Student: The target is an ASCH domain protein from Jannaschia: MTSLQEIVDANPEAETFRFGDDAARCDAILALVRSGRKTATCEAARHYGPRGDAWPEVGRRDVALDWDGTPALMVETVAVETRRWSEMDEAFVAAQGEFRDLAHWQKVYRPYFAATGGWSDDMKIMCETFRMVEDYAGKAP

The starting nanobody, numbered sequentially along its chain, is: EVQLVESGGGLVQAGGSLRLSCVASGIDSISDVMAWYRQPPGNERDWVATIVDDGTYYADSVKGRFTVSRDNAKNTLYLQMNSLEPEDTATYYCWDFDYNIWGQGTLVTVSS

In silico complex, binder last:
């Protein structure tokens, strides 16, 4: 098992993050990435900037952690774009892998955005496409 | 209301086999992503296996002995457990990704 410190030493620009909001969802989303079904993620654009998270850049590699903090995967950003809520489509939602269709995505994301800074039809969303470049075979899939 | 109901647990001798079932009700189809977890007595709930469409993933402790599968026509997830060991004693739970719900659990006891 490769330690987080070894990964950080070899990849000093990498940031760590977790998928999902609890252990079971984290486990399941990691499995979606491992299977190739999940190759995209999104977040409200307002989360990024000098006092927030760094905007994703093509070629950048980051470490997805298991819920307990153990390294699970290395992912590489392949594409980044900004979309308005109204511009989200079935293709991007399918690449996120977590949703049956756009309607399901809207049902999940609208309350999430409303609770985390506000929702509007024209809000900007960071849309990132990525690929898995290393599987550390962490504690969960 | 969506519900998951596990069954098939029981007492089995070490080296034996059991097949667990998880039947979903209140929905037209189970999620593409479902999983089995287990909670040994006095311990935390541990991941056992996940199915993503046709792909299957296993915890190292069960790899080669357990098989997860599903029958979408019956809205049922299965766990075939072979070569059971006393360390496999636990309450087994199924979990559905889309609904984020757990079943009530089914107890498996493996005697030495």
């Amino acid at each position: 098992m490769t330690s987080l410190q070894e990964i950080v030493d070899a990849n000093p620009e990498a940031e760590t993050f977790r998928f999902g909001d609890d252990a079971a969802r984290c486990d399941a989303i990691l499995a979606l990435v491992r299977s190739g079904r999940k190759t995209a993620t999104c977040e409200a654009a307002r989360h990024y900037g000098p006092r927030g998270d760094a905007w994703p850049e093509v070629g950048r590699r980051d470490v997805a952690l298991d819920w307990d903090g153990t390294p699970a995967l290395m992912v590489e950003t392949v594409a980044v774009e900004t979309r308005r809520w109204s511009e989200m489509d079935e293709a991007f939602v399918a690449a996120q892998g977590e949703f049956r269709d756009l309607a399901h995505w809207q049902k999940v994301y609208r309350p999430y955005f409303a609770a985390t800074g506000g929702w509007s039809d024209d809000m900007k969303i960071m849309c990132e496409t990525f690929r898995m470049v290393e599987d550390y075979a962490g504690k969960a899939p | 209301e969506v519900q998951l109901v596990e069954s098939g647990g029981g007492l089995v001798q070490a080296g034996g086999s059991l097949r667990l079932s998880c039947v979903a009700s209140g929905i037209d189809s189970i999620s593409d992503v479902m999983a089995w977890y287990r909670q040994p007595p006095g311990n935390e709930r541990d991941w056992v296996a996940t199915i993503v469409d046709d792909g299957t993933y296993y915890a190292d402790s069960v790899k080669g002995r357990f098989t997860v599968s599903r029958d979408n026509a019956k809205n049922t997830l299965y766990l075939q457990m072979n070569s059971l060991e006393p360390e496999d004693t636990a309450t087994y739970y199924c979990w559905d990704f889309d609904y984020n719900i757990w079943g009530q659990g089914t107890l498996v006891t493996v005697s030495s």

Tutor: All the structures and binding effects we discuss are computed predictions, and none has been measured.

Student: What does D32E+V52Y do to the binder?

Tutor: Predicted affinity drops sharply. In the starting design, our first template, D32 in CDR1 forms a salt bridge with target R37, and V52 in CDR2 rests against target A31. Glutamate keeps the charge but reaches farther, and tyrosine is much bulkier than valine. Crowding is plausible, but the variant has no reliable pose to show it.

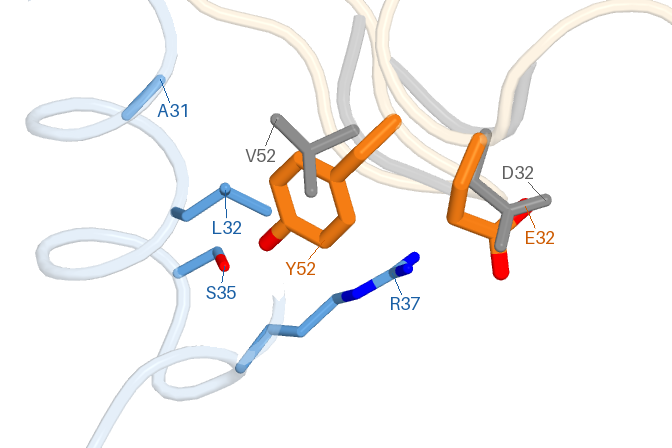
V52Y and D32E, overlaid on the template's pose near target A31, L32, S35 and R37, with old side chains gray, new ones orange and target residues blue. Each close-up shows one of several predicted models, with close polar atoms joined by dashes; the discussion ignores those that don't recur across predictions.

Student: And W95Q+F97D+N100E in CDR3?

Tutor: This ranks far worse, with no trustworthy binding mode. The template's W95 and F97 cover a target helix at A24, R25, A28 and I29, while N100 only grazes the target. Replacing both rings with polar groups probably sacrifices that nonpolar cover, though the three effects cannot be separated.

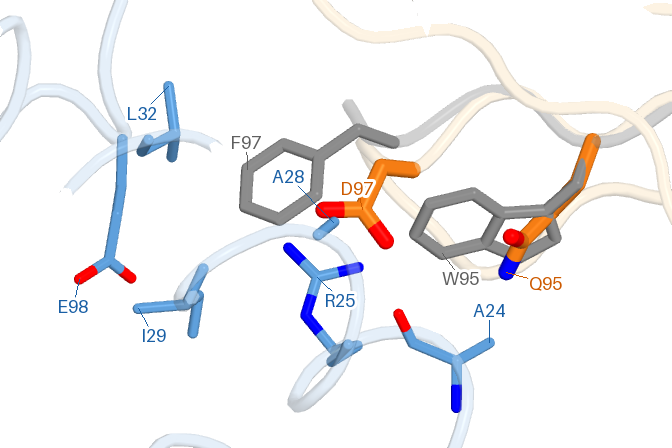
F97D and W95Q, superposed on the template's pose beside target A24, R25, A28 and I29.

Student: How about Y57R+N100L?

Tutor: The pair is predicted to destabilize the complex greatly, and its placement is uncertain. Y57 in CDR2 lies against target S35 in the template. Arginine might be unwelcome near target R34, or leucine might disturb CDR3, but the contacts do not settle it.

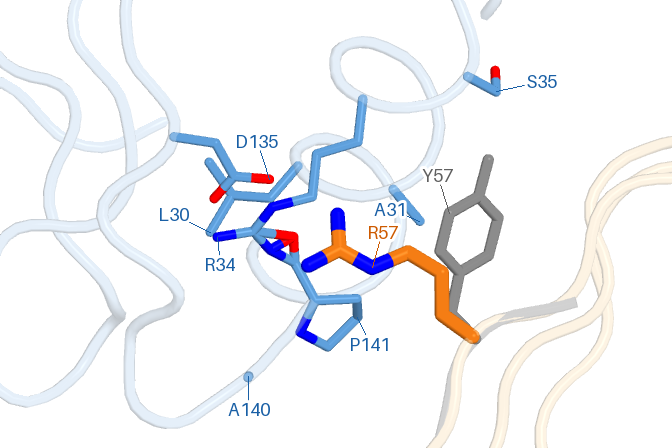
Y57R, overlaid on the template's pose near target A31, R34 and S35.

Student: What happens with V52Y+W95I+F97D?

Tutor: Predicted affinity is much lower, again without a dependable pose. Isoleucine keeps position 95 nonpolar but offers less surface than tryptophan, and aspartate puts a charge where F97 meets target A28 and I29. V52Y also recurs, so there are several suspects.

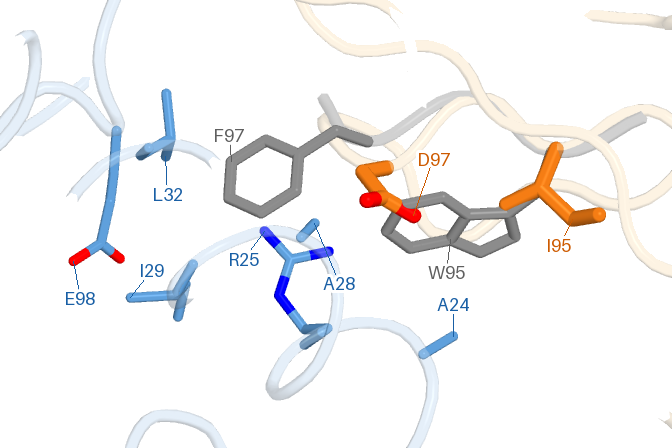
F97D and W95I, placed on the template's pose by target A24, R25, A28 and I29.

Student: What about G55Y+Y57S+D98F?

Tutor: The modelled interface improves greatly. In CDR2, glycine 55 made no lasting contact, whereas tyrosine lies across target A31, R34 and S35; serine 57 lets go of S35. In CDR3, position 98 trades a salt bridge with target R100 for packing against the target's E98, F99 and R100. Binder V52 also reaches target R37, while D32 keeps only its salt bridge there. The added aromatic surface probably helps, though no single substitution can claim the gain. This becomes the template.

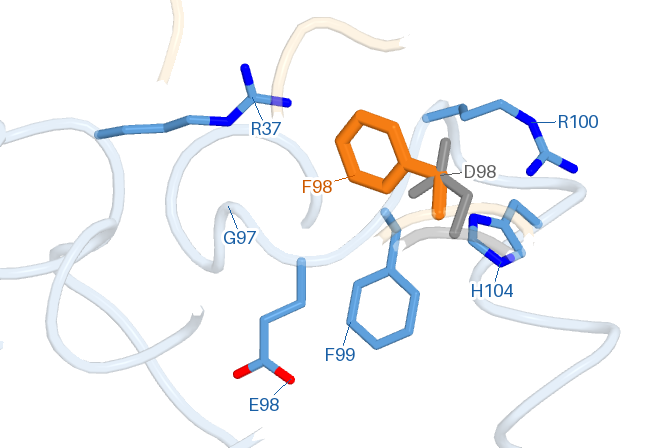
D98F beside target E98, F99, R100 and H104.

Student: What does D32P do on its own?

Tutor: Predicted affinity increases. The salt bridge to target R37 gives way to proline packing against that arginine, and binder F97 loses a backbone hydrogen bond to target R25. Binder D53 still pairs with R37, so the charge at 32 may be dispensable, and proline may also steady CDR1. D32P is carried forward.

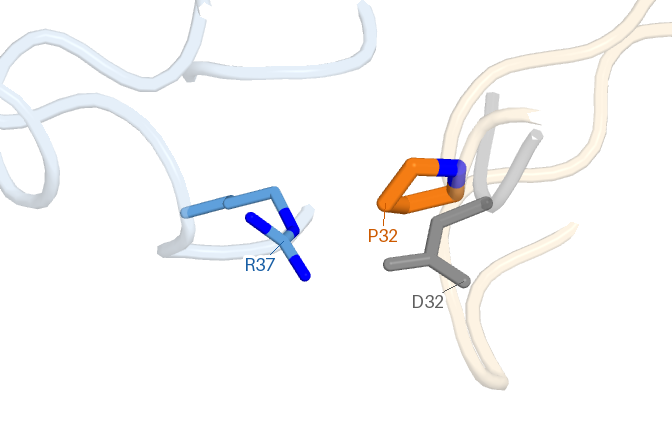
D32P next to target R37.

Student: And W95Y+F98D?

Tutor: It ranks about the same. Tyrosine 95 keeps target A24 but loses R25 and A28, and aspartate 98 swaps loop packing for the earlier salt bridge with target R100. Elsewhere in the binder, V33 reaches target A28, F97 regains its hydrogen bond, and Y55 leaves target A31. Gains and losses may cancel, which suggests phenylalanine is not essential at 98. The template stays.

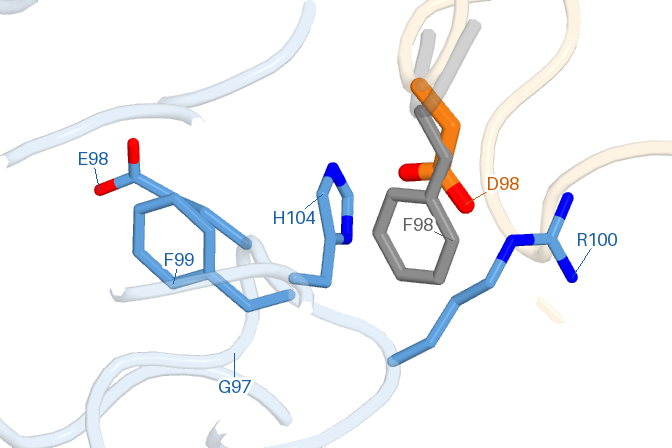
F98D beside target E98, F99, R100 and H104.

Student: How does T50Q fare in CDR2?

Tutor: The modelled interface deteriorates badly. Threonine only skims target A31, and glutamine skims D27, A28 and A31 without a firm hold. Binder V33 gains target A28, but Y55 loses target A31 and R34, and V52 loses R37. The longer side chain seems to dislodge its neighbours.

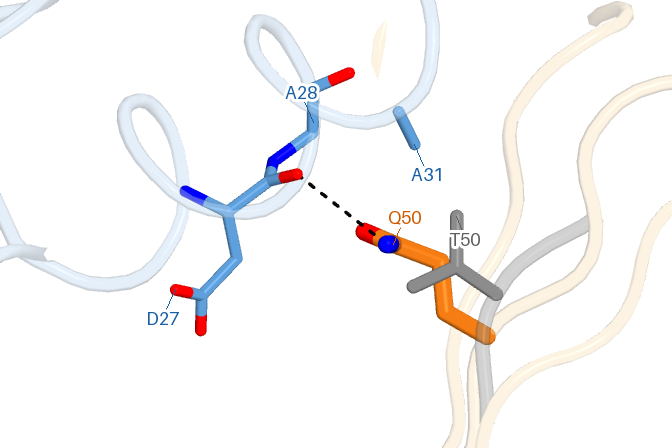
T50Q near target D27, A28 and A31.

Student: What of P32E+Y55L+Y99A?

Tutor: Predicted affinity decreases steeply. Glutamate 32 lies against target R37 without forming a salt bridge. Leucine 55 retains only S35 of the target patch that tyrosine covered, and alanine 99 in CDR3 hardly reaches target R100, where tyrosine had packed. Lost surface at 55 and 99 is a likely cause.

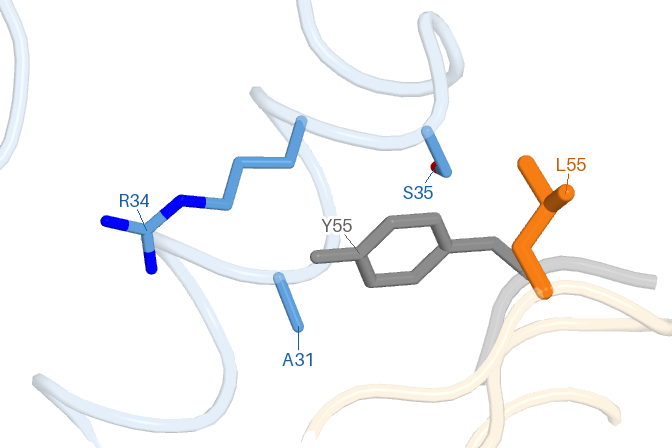
Y55L by target A31, R34 and S35.

Student: And T50N?

Tutor: That ranks worse, although asparagine makes hydrogen bonds that threonine did not, to target D27 and the backbone of target A24. Binder F98 gains a backbone hydrogen bond to target R100, while framework Y37 loses its bond to D27. The contacts do not clearly explain the decline. Both amides may fit this spot less well than compact threonine, and new hydrogen bonds must repay the cost of shedding water.

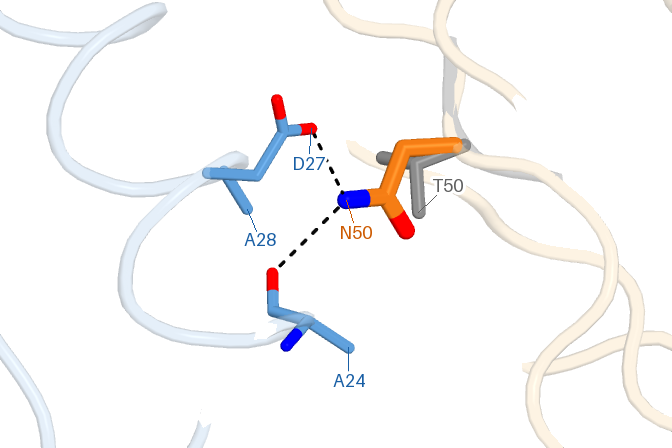
T50N near target A24, D27 and A28, with the old binder overlaid on the new pose.

Student: What comes of P32G+D53F+Y99F?

Tutor: Predicted affinity is lower. Glycine 32 loses hold of target R37, and phenylalanine 53 in CDR2 replaces a salt bridge to that arginine with packing. Position 99 still leans on target R100. Binder F97 recovers its hydrogen bond, but V33 and V52 lose target L32 and R37, respectively. I suspect the looser hold around R37.

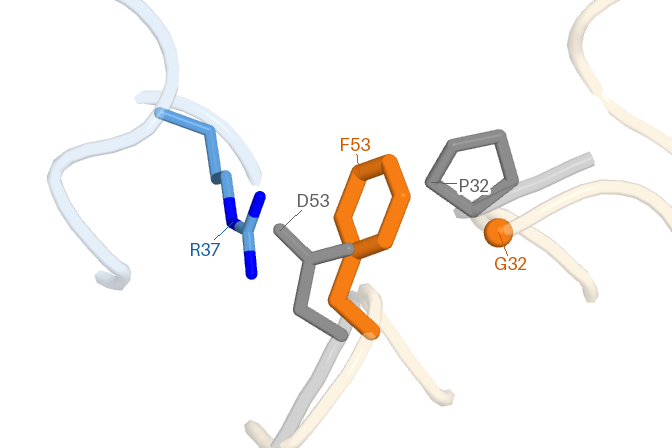
D53F and P32G around target R37.

Student: How about V52E+Y99Q?

Tutor: This is predicted to destabilize the complex severely, and no credible pose emerges. The template's V52 nestles among target A31, S35 and R37, and its Y99 rests on target R100. Despite the nearby arginine, a carboxylate may be costly to bury at 52, though the lost ring at 99 could also matter.

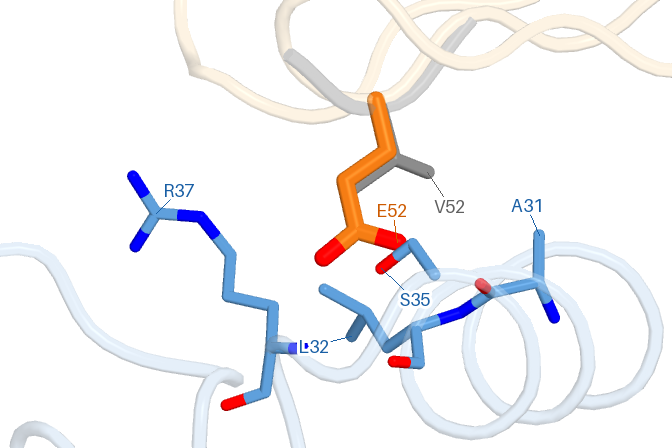
V52E, superposed on the template's pose among target A31, L32, S35 and R37.

Student: What about V33A+F97L?

Tutor: The modelled interface deteriorates. Alanine 33 in CDR1 scarcely reaches target L32, which valine packed against. Leucine 97 keeps target R25, A28 and L32 but loses I29 and E98. Both remain nonpolar yet shrink, so they probably leave this helix face underfilled.

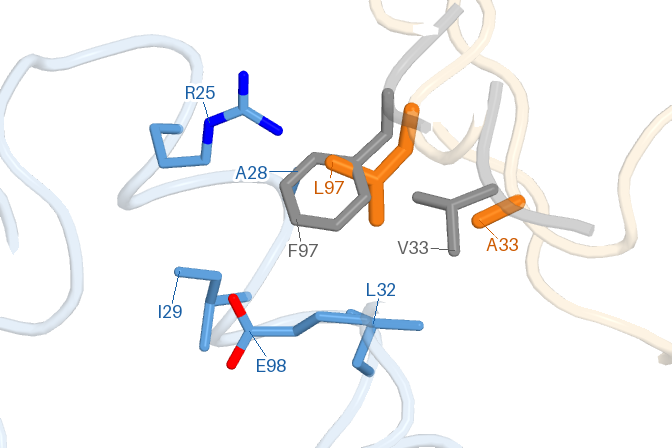
F97L and V33A against target R25, A28, I29, L32 and E98.

Student: And V33L+Y99E?

Tutor: The pair is predicted to stabilize the complex. Leucine 33 covers target A28 as well as L32, and glutamate 99 turns packing on target R100 into a salt bridge. Binder S29 gains hydrogen bonds to R100, including one through the backbone, while Y37 loses its bond to target D27. Fuller packing and charge pairing could each contribute. This is the new template.

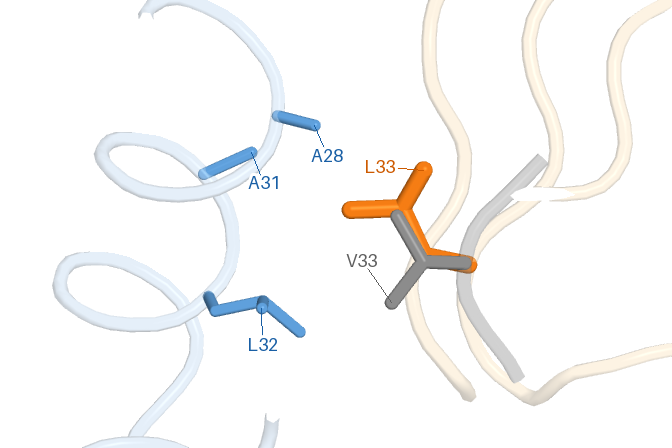
V33L beside target A28, A31 and L32.

Student: What does F98L do?

Tutor: Predicted affinity is essentially unchanged. Leucine still sits against the target's E98, F99 and R100 but misses H104, and binder S29 loses a hydrogen bond to R100. The position seems tolerant, and the template keeps phenylalanine.

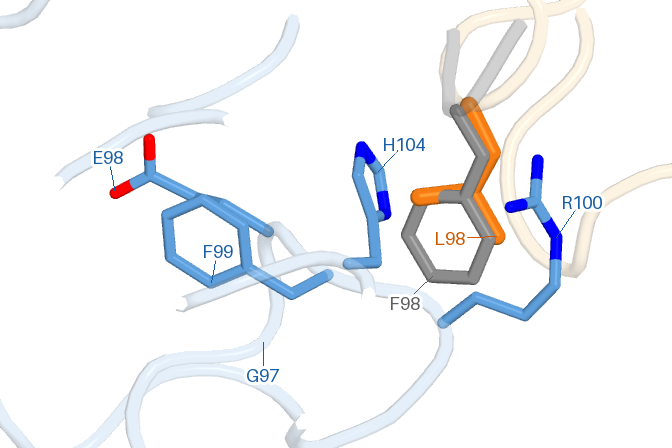
F98L near target E98, F99, R100 and H104.

Student: How does V52N+Y55D+F97D turn out?

Tutor: It ranks far worse and cannot be placed with any confidence. In the template, V52 and Y55 cover the target around A31 and S35, and F97 spans its R25, A28, I29, L32 and E98. Small polar groups presumably cannot replace that packing, even with target arginines nearby.

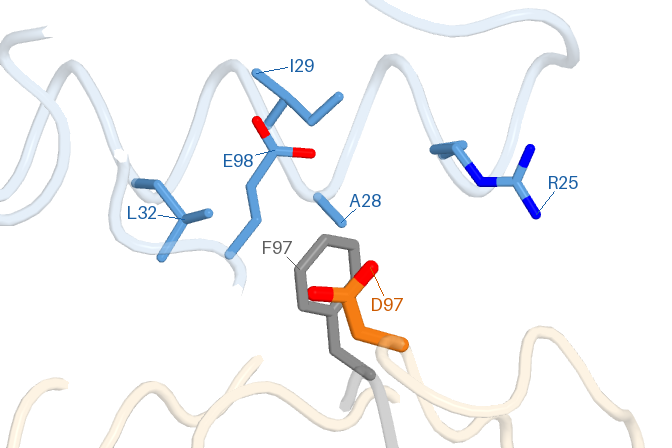
F97D, overlaid on the template's pose by target R25, A28, I29, L32 and E98.

Student: And S31P+D53G?

Tutor: Predicted affinity decreases. Glycine 53 gives up both the packing and the salt bridge with target R37. Proline 31 in CDR1 loses serine's faint contact with target R100, and binder S29's hydrogen bonds to it vanish, perhaps because the loop shifts. Either substitution could be responsible, since the hold on both arginines loosens.

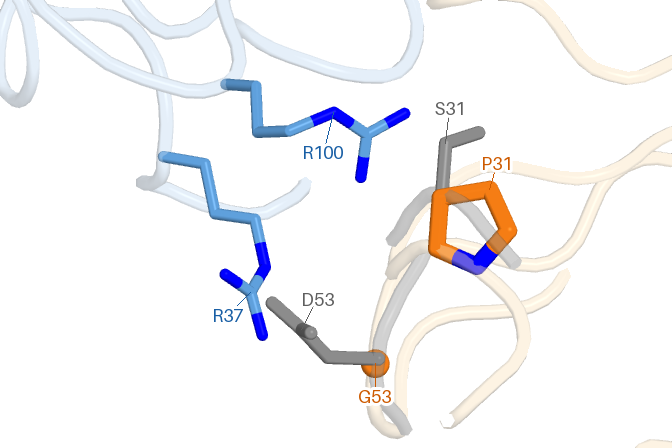
D53G and S31P with target R37 and R100.

Student: Which design ranks best overall?

Tutor: The template carrying D32P+V33L+G55Y+Y57S+D98F+Y99E. It ranks far better than the start, and its interface is modelled with confidence: EVQLVESGGGLVQAGGSLRLSCVASGIDSISPLMAWYRQPPGNERDWVATIVDDYTSYADSVKGRFTVSRDNAKNTLYLQMNSLEPEDTATYYCWDFFENIWGQGTLVTVSS

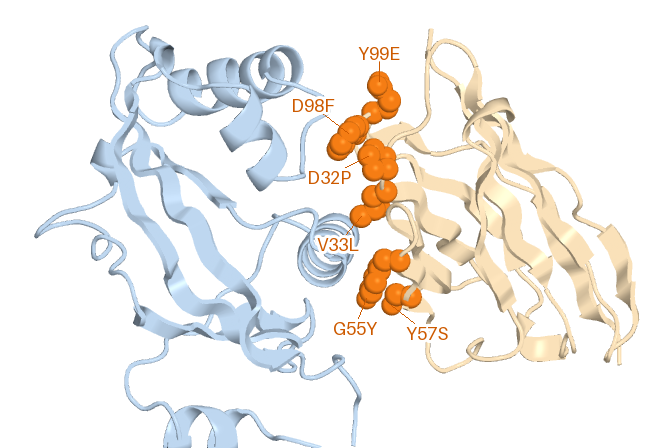
The whole final complex, with the target pale blue, the binder pale orange and side chains that differ from the start as orange spheres.

Student: So what does this target want from a binder?

Tutor: The predictions favor broad nonpolar cover of its helix from A24 to S35. Binder W95 and F97 supply rings, L33 fills in over target A28 and L32, and compact V52 and aromatic Y55 cover the stretch around target A31 and S35. Binder Y37 adds packing on target A24.

At the loop arginines, they favor an acid with support from its neighbours: binder D53 with P32 at target R37, and binder E99 with S29 at target R100. Position 98 is more forgiving, accepting phenylalanine or leucine, and aspartate when it comes with W95Y.

They argue against glutamine or asparagine in place of binder T50. Variants that put aspartate at 97, put bulky or polar residues at 52, remove the ring at 55 or the acid at 53, or shrink 33 and 97 together also rank worse, though all of those changes come in combination with others.